The target was the pEK499-p136 HEPN domain-containing protein from Oscillospiraceae.

Target sequence: MKVNVQDYKKSIYEIGLDKDSEAVIWDFYVTKAICKSASQKRSASDYGLSKLPYEEMLEVAGVAADNAVILLADTMKETLKKLDLETEAGSGKNKHPIEIETEECRFAIITPYRIADDKAPEAKCGKAESLLTHIRNALAHGNTYFFDDGKVMLEDKDSQGKITARIIVKKETLFDWIRLIDFEERYYHIYRR

Starting minibinder sequence: RRFDLDGKNVRIKARRFERDGKPYALVLIRYYDDDSDGDDPKRYEAEIFPEDDPEAAELLALA

This is the structural model for those sequences.
Amino acid sequence: MKVNVQDYKKSIYEIGLDKDSEAVIWDFYVTKAICKSASQKRSASDYGLSKLPYEEMLEVAGVAADNAVILLADTMKETLKKLDLETEAGSGKNKHPIEIETEECRFAIITPYRIADDKAPEAKCGKAESLLTHIRNALAHGNTYFFDDGKVMLEDKDSQGKITARIIVKKETLFDWIRLIDFEERYYHIYRR
Amino acid sequence: RRFDLDGKNVRIKARRFERDGKPYALVLIRYYDDDSDGDDPKRYEAEIFPEDDPEAAELLALA
Repeated sequence: MKVNVQDYKKSIYEIGLDKDSEAVIWDFYVTKAICKSASQKRSASDYGLSKLPYEEMLEVAGVAADNAVILLADTMKETLKKLDLETEAGSGKNKHPIEIETEECRFAIITPYRIADDKAPEAKCGKAESLLTHIRNALAHGNTYFFDDGKVMLEDKDSQGKITARIIVKKETLFDWIRLIDFEERYYHIYRR
Repeated sequence: RRFDLDGKNVRIKARRFERDGKPYALVLIRYYDDDSDGDDPKRYEAEIFPEDDPEAAELLALA
């Protein structure tokens, strides 16, 4: 299914879910997000985890490793082209919207690294935490785009409007990731989504 | 509980749910080194199955 992304931007509250399901999505991904900016932040240990299950998140979402790209900041545009995640073509006043093929779930996200004194890069957070941080930002800012085939694109931008993440997953994946992280059902009981 | 499966030390957990009136299971398989006594697996697999999948039935019985 092809979707012109500029025509389908919607808030998370328009995802076609019942009120309780929307509240669970907001609580897990935004209010109690595993990221610094969440108002009631949680950690992996709150879920009984020694670390967040990044590789399991990819497997459950059906995201092949080549379709899950984590970047240093300077290559996002080239990566979006390679992953077929561009929403516009051209530059300046010649920009126009394009359609995205959404047959495969995929993402490109920026996880800034610092260069340590020994010149090894040092990530500011792990891969799963970086992913969840971008999801929180996308949802909190209402940067969500829905496709006719039941997929969603979550988009994050920095303060200058530059893309820092584009994430295409199935809507069901948002619940599956809660089940995976809260596997012990400490906080959420999601039996019918 | 860890147990031997095809010569590998594993732990299997499953979580059942329903989607659009159909039953599913989220299955986690975690593989451990034989001499490991920590909870950090060597590798893992995660998959969602319809419950009527024969592989799901086998895995659920071991969970």

Nothing was measured at the bench; every structure and outcome described here is a computed prediction.

## Mutant 1: positions 17 and 45

With Phe17Tyr and Glu45Asn, the binder's predicted affinity fell far below that of the starting design, the first reference. Binder Phe17, on strand 2, had rested against target Arg179 and Tyr191, while binder Glu45, on strand 4, only grazed target Glu59. The added hydroxyl may have fitted poorly, but the mutant could not be placed reliably, so its contacts were unknown.

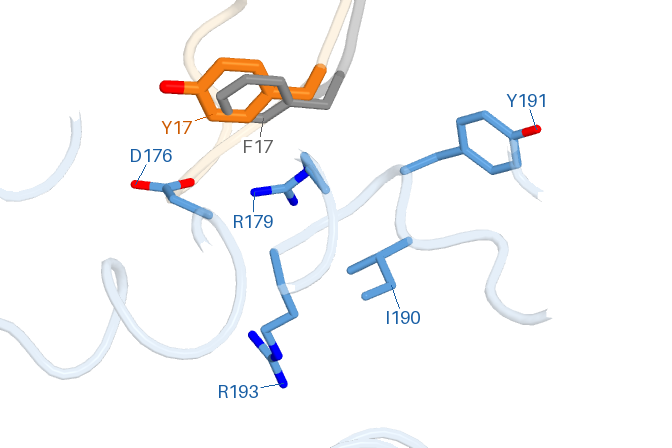
Phe17Tyr overlaid on the reference pose, with the old side chain gray, the new one orange and target residues, including Arg179 and Tyr191, blue. Each close-up shows one of several predicted models, with close polar atoms joined by dashes; the text counts only contacts that most of the models share.

## Mutant 2: positions 17 and 26

Phe17Tyr was evaluated with Leu26Arg, and the prediction was strongly unfavorable. Binder Leu26, on strand 3, had nestled against target Arg179, Leu180 and Phe183. No dependable complex emerged, though a positive charge would plausibly suit neither those greasy side chains nor the target arginine.

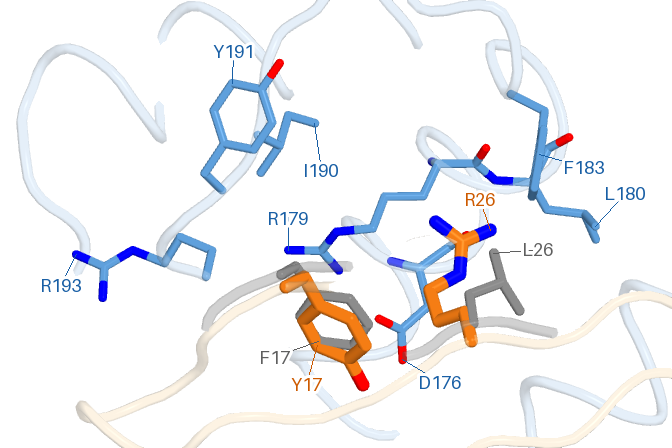
Leu26Arg and Phe17Tyr overlaid on the reference pose, near target Arg179, Leu180, Phe183 and Tyr191.

## Mutant 3: positions 28 and 47

The Leu28Arg and Glu47Lys mutant was predicted to bind more strongly, and it became the reference. On strand 3, binder Arg28 lay against target Phe183 as leucine had. Position 47 made no lasting target contact before or after, and binder Lys13 lost its salt bridge to target Glu184. These contacts did not explain the gain.

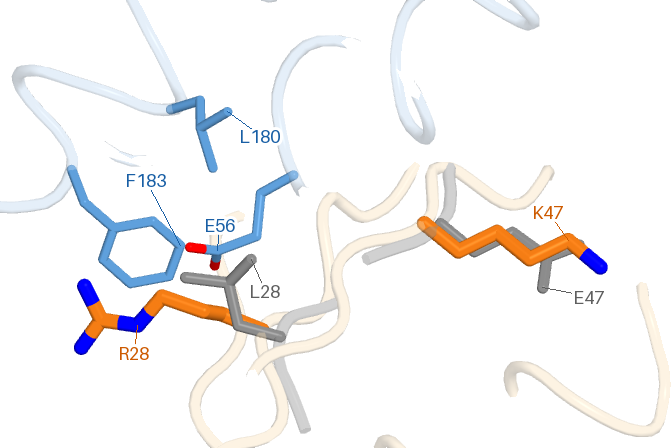
Leu28Arg and Glu47Lys with target Glu56, Leu180 and Phe183.

## Mutant 4: positions 3 and 13

For Phe3Val with Lys13Arg, predicted affinity went up, and both edits were carried forward. Binder Arg13, on strand 2, stayed against target Phe183 and restored the salt bridge to target Glu184. Arginine's longer reach was a plausible cause, although binder Val3, which had no persistent target contact, might have helped indirectly.

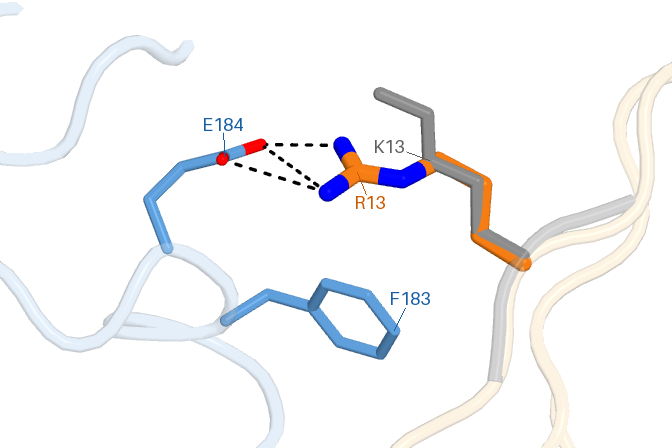
Lys13Arg with target Phe183 and Glu184.

## Mutant 5: positions 15 and 45

With Arg15Glu and Glu45Asp, expected affinity fell sharply. Binder Arg15, on strand 2, had hydrogen-bonded to the backbone of target Arg179 and Asp182, leaned on Phe183 and formed a salt bridge with Glu185. The new arrangement was uncertain, but glutamate cannot donate those hydrogen bonds and would probably repel target Glu185.

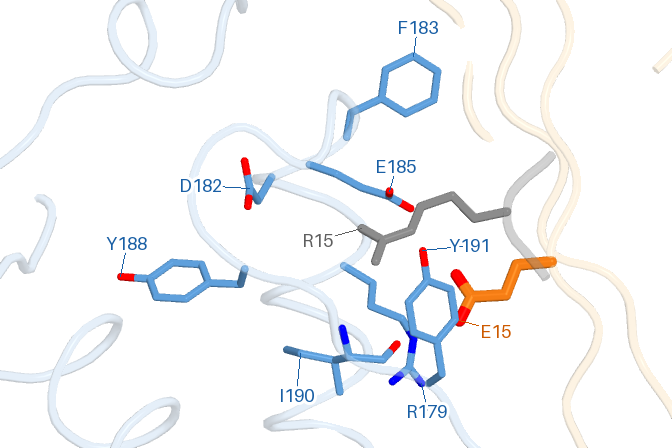
Arg15Glu with target Arg179, Asp182, Phe183 and Glu185.

## Mutant 6: positions 14 and 46

Ala14Met and Ala46Asn were assessed together, and the computed effect on binding was very unfavorable. Binder Ala14 had only brushed target Phe183, whereas binder Ala46 sat against target Glu56, its backbone hydrogen-bonded to target Glu59. Larger side chains may have crowded this close approach, though no trustworthy pose was available to show it.

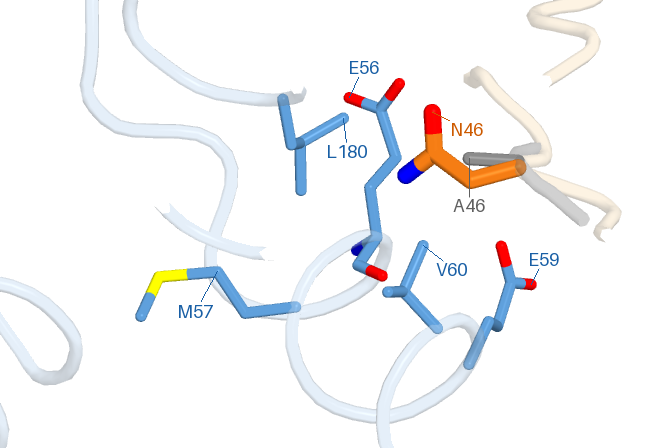
Ala46Asn overlaid on the reference pose, near target Glu56, Glu59 and Val60.

## Mutant 7: positions 15 and 26

Built from the reference, the Arg15Tyr and Leu26Lys mutant was modelled as a far weaker binder, with no settled position on the target. Tyrosine could not replace the salt bridge to target Glu185, and lysine would bring charge beside target Leu180 and Phe183. Either change might have been enough.

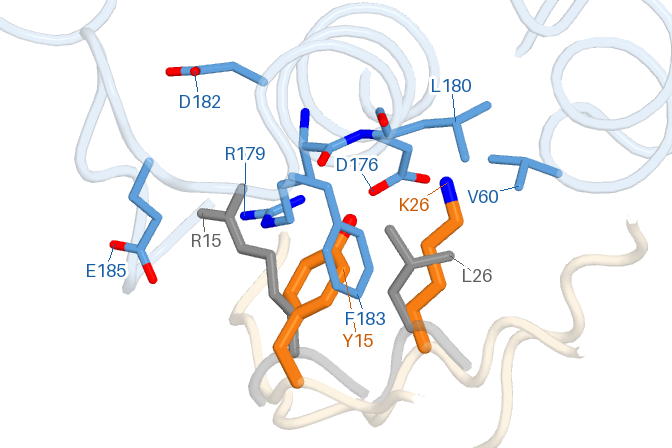
Arg15Tyr and Leu26Lys overlaid on the reference pose, near target Arg179, Leu180, Phe183 and Glu185.

## Mutant 8: positions 17 and 45

For Phe17Gln with Glu45Asp, predicted affinity was far down. Glutamine removed the ring that had lain against target Arg179 and Tyr191, while aspartate retained the negative charge that had sat near target Glu59. Lost aromatic packing was a reasonable suspect, but the complex was too uncertain to inspect.

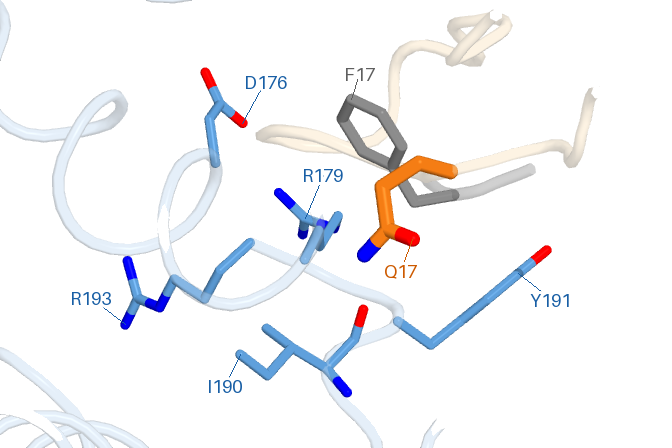
Phe17Gln overlaid on the reference pose, near target Arg179 and Tyr191.

## Mutant 9: positions 15 and 17

When the binder carried Arg15Glu and Phe17Leu, its modelled affinity dropped steeply, and no reliable binding arrangement remained. The charge facing target Glu185 was reversed, and the flat ring against target Arg179 and Tyr191 became a smaller, branched group. Both may have loosened strand 2's hold.

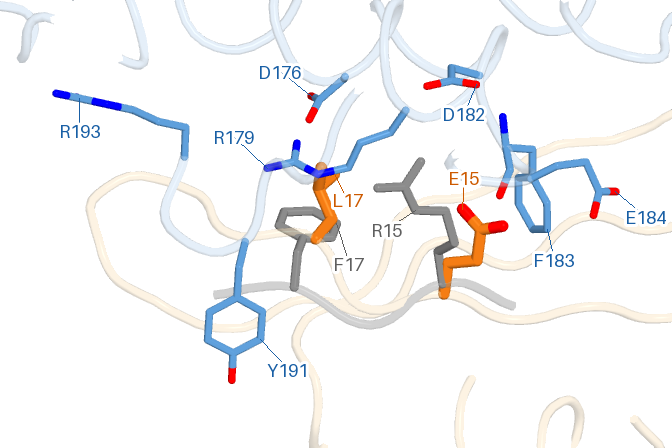
Arg15Glu and Phe17Leu overlaid on the reference pose, near target Arg179, Asp182 and Tyr191.

## Mutant 10: positions 15 and 48

Arg15Trp was evaluated with Ile48Phe, and the binding forecast was highly unfavorable. Tryptophan lacked the charge that had paired with target Glu185. Binder Ile48, on strand 4, had fitted against target Val60 and Asp176, where a rigid ring may have been awkward. Without a credible pose, both explanations stayed tentative.

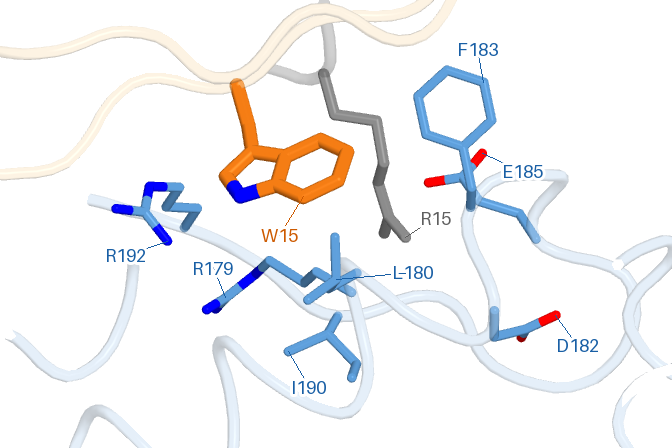
Arg15Trp with target Arg179, Asp182, Phe183 and Glu185.

## Mutant 11: positions 14 and 44

The Ala14Gln and Tyr44Leu mutant was predicted to bind about as well as the reference, and was not kept. Binder Gln14 skimmed target Phe183 as alanine had. On strand 4, binder Leu44 retained tyrosine's contact with target Glu56 but lost that with target Lys51, suggesting that the ring was dispensable.

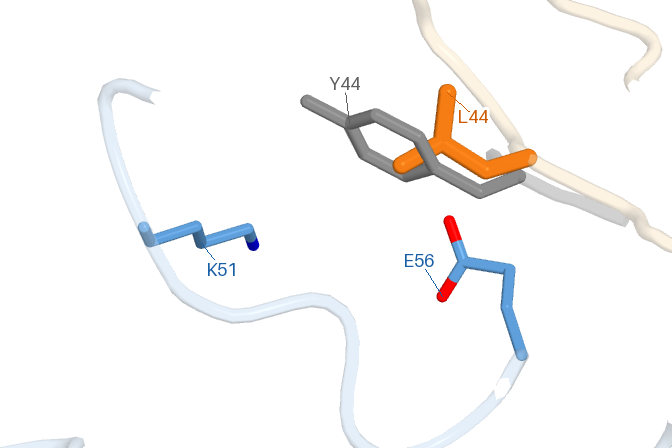
Tyr44Leu with target Lys51 and Glu56.

## Mutant 12: positions 17 and 18

For Phe17Trp with Glu18Met, computed affinity was sharply down, and the binder's placement was unresolved. Binder Glu18 had made backbone-to-backbone hydrogen bonds with target Tyr191 and Arg193, plus a salt bridge with target Arg192. Methionine could not make that bridge, and the bulkier tryptophan may have disturbed the neighboring backbone pairing.

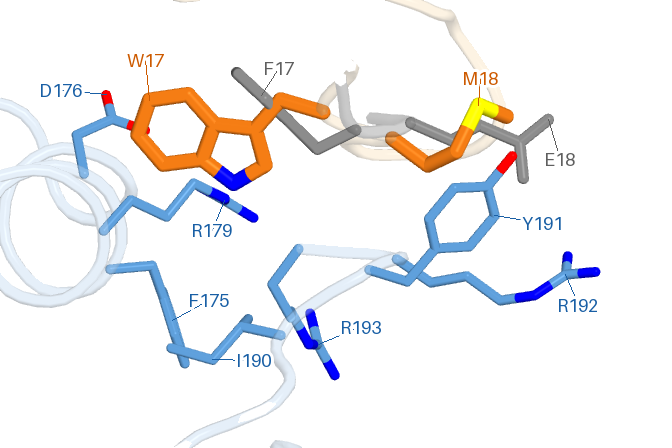
Phe17Trp and Glu18Met overlaid on the reference pose, near target Arg179, Tyr191, Arg192 and Arg193.

## Mutant 13: positions 44 and 46

With Tyr44Phe and Ala46Ile, predicted affinity fell a long way. Binder Phe44 still met target Glu56 but no longer Lys51. Binder Ile46 touched target Leu180, giving up alanine's contact with target Glu56 and its backbone hydrogen bond to target Glu59. Since mutant 11 had lost the Lys51 contact without evident cost, bulk at position 46 seemed the likelier problem.

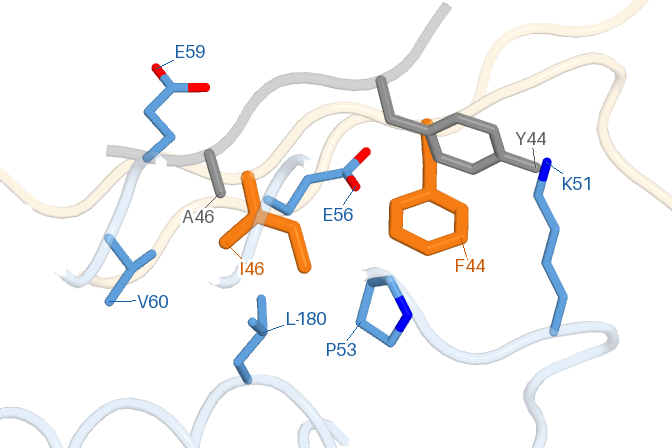
Ala46Ile and Tyr44Phe with target Lys51, Glu56, Glu59 and Leu180.

## Mutant 14: positions 17 and 46

Phe17His and Ala46Glu were assessed together, and the prediction was heavily unfavorable, with no convincing complex. Histidine offered target Arg179 and Tyr191 a smaller, more polar ring. Glutamate added bulk and negative charge where alanine had approached target Glu56 and Glu59, so crowding and repulsion were both plausible.

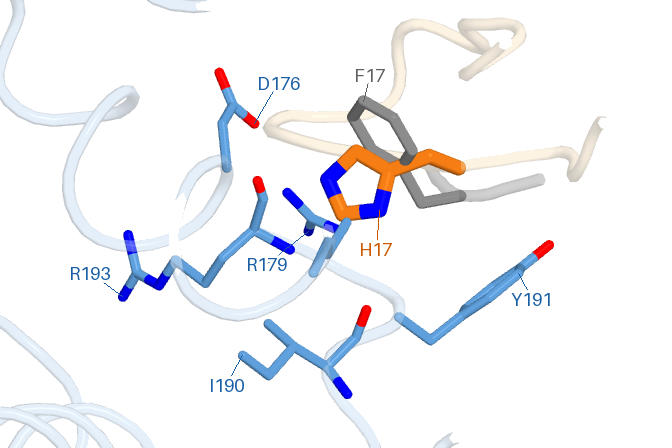
Phe17His overlaid on the reference pose, near target Arg179 and Tyr191.

## Mutant 15: positions 15 and 28

The mutant combining Arg15Lys with the reversion Arg28Leu was predicted to bind more weakly than the reference. Binder Lys15 kept the salt bridge to target Glu185, but hydrogen-bonded to the target backbone at Phe183 instead of Arg179 and Asp182. Binder Leu28 still met target Phe183, while binder Glu18 lost its contacts with target Tyr191 and Arg192. Charge alone may not have replaced Arg15, although the reversion could also have contributed.

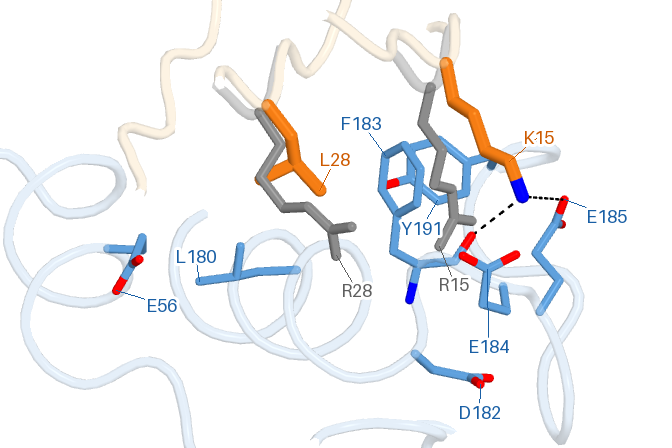
Arg15Lys and Arg28Leu with target Asp182, Phe183, Glu185 and Tyr191.

## Mutant 16: positions 13 and 19

For Arg13Tyr with Arg19Ala, expected affinity was much lower. Binder Arg19, on strand 2, had lain against target Glu172 and Arg193, hydrogen-bonded to the latter's backbone and formed a salt bridge with target Asp176. Binder Arg13 had paired with target Glu184. Removing these charges probably cost attraction to the acidic residues, though the new contacts could not be established.

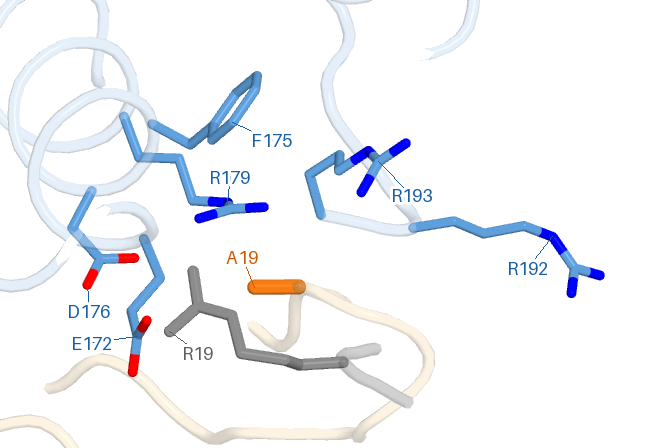
Arg19Ala overlaid on the reference pose, near target Glu172, Asp176 and Arg193.

## Mutant 17: positions 44 and 45

With Tyr44Arg and Glu45Gln, predicted affinity rose, and this mutant became the reference. Binder Gln45 lightly touched target Glu56 and Glu59, no longer holding a negative charge near the latter. Binder Arg44 lay against target Glu56 and, despite their like charges, target Lys51. A better charge match to the acidic helix was a plausible reason, but neither edit was tested alone.

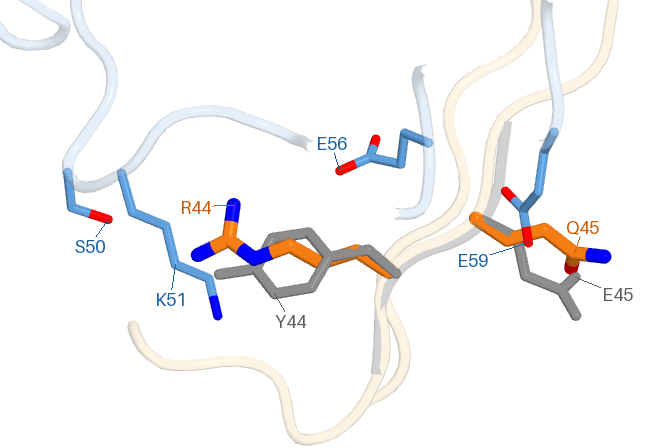
Tyr44Arg and Glu45Gln with target Lys51, Glu56 and Glu59.

## Mutant 18: positions 16 and 28

Arg16Phe was evaluated with Arg28His, and the predicted effect on binding was unfavorable. Binder Arg16 had scarcely reached target Tyr191, whereas Phe16 gained a backbone-to-backbone hydrogen bond with target Arg192. Binder His28 stayed against target Phe183.

Elsewhere, binder Arg19 gained a salt bridge to target Glu172, but binder Arg13 lost its bridge to target Glu184. Binder Arg15 picked up target Tyr191 while losing its hydrogen bond to the backbone of target Arg179. The losses may have outweighed the gains.

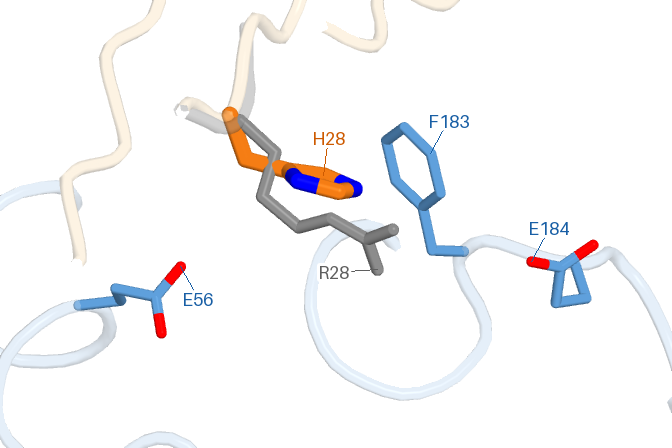
Arg28His with target Glu56, Phe183 and Glu184.

## What the predictions favored

Mutant 17 was the best design, with predicted binding far better than at the start. It carried Phe3Val, Lys13Arg, Leu28Arg, Tyr44Arg, Glu45Gln and Glu47Lys.

Final sequence: RRVDLDGKNVRIRARRFERDGKPYALVRIRYYDDDSDGDDPKRRQAKIFPEDDPEAAELLALA

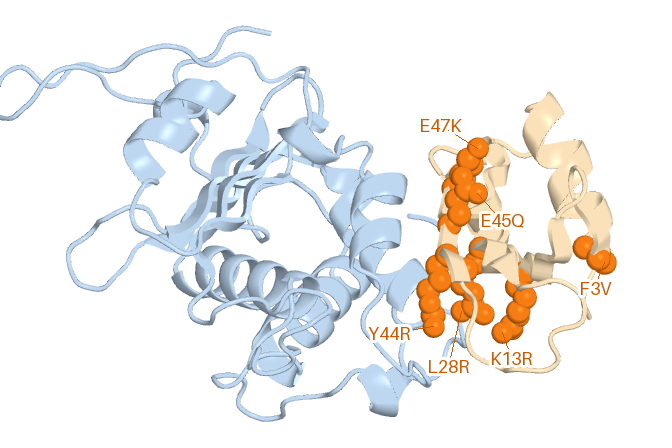
The final complex, with the target pale blue, the binder pale orange and side chains that differ from the start as orange spheres.

Because edits came in pairs, preferences at single positions remained inferences. Binder strand 2 carried much of the interface. There the predictions favored arginines at 13, 15 and 19, facing target Glu184, Glu185 and Asp176 respectively, with the latter two arginines also bonding to the target backbone. They favored keeping binder Phe17 against target Arg179 and Tyr191, and binder Glu18 beside target Arg192.

On strand 3, they favored hydrophobic Leu26 and, less certainly, Arg28 against target Phe183. On strand 4, they favored small Ala46, aliphatic Ile48, and Arg44 with neutral Gln45 near target Glu56 and Glu59. They argued against removing the positive charges at binder positions 13, 15 and 19, replacing Phe17 even with another aromatic residue, putting a positive charge at 26, or enlarging the side chain at 46.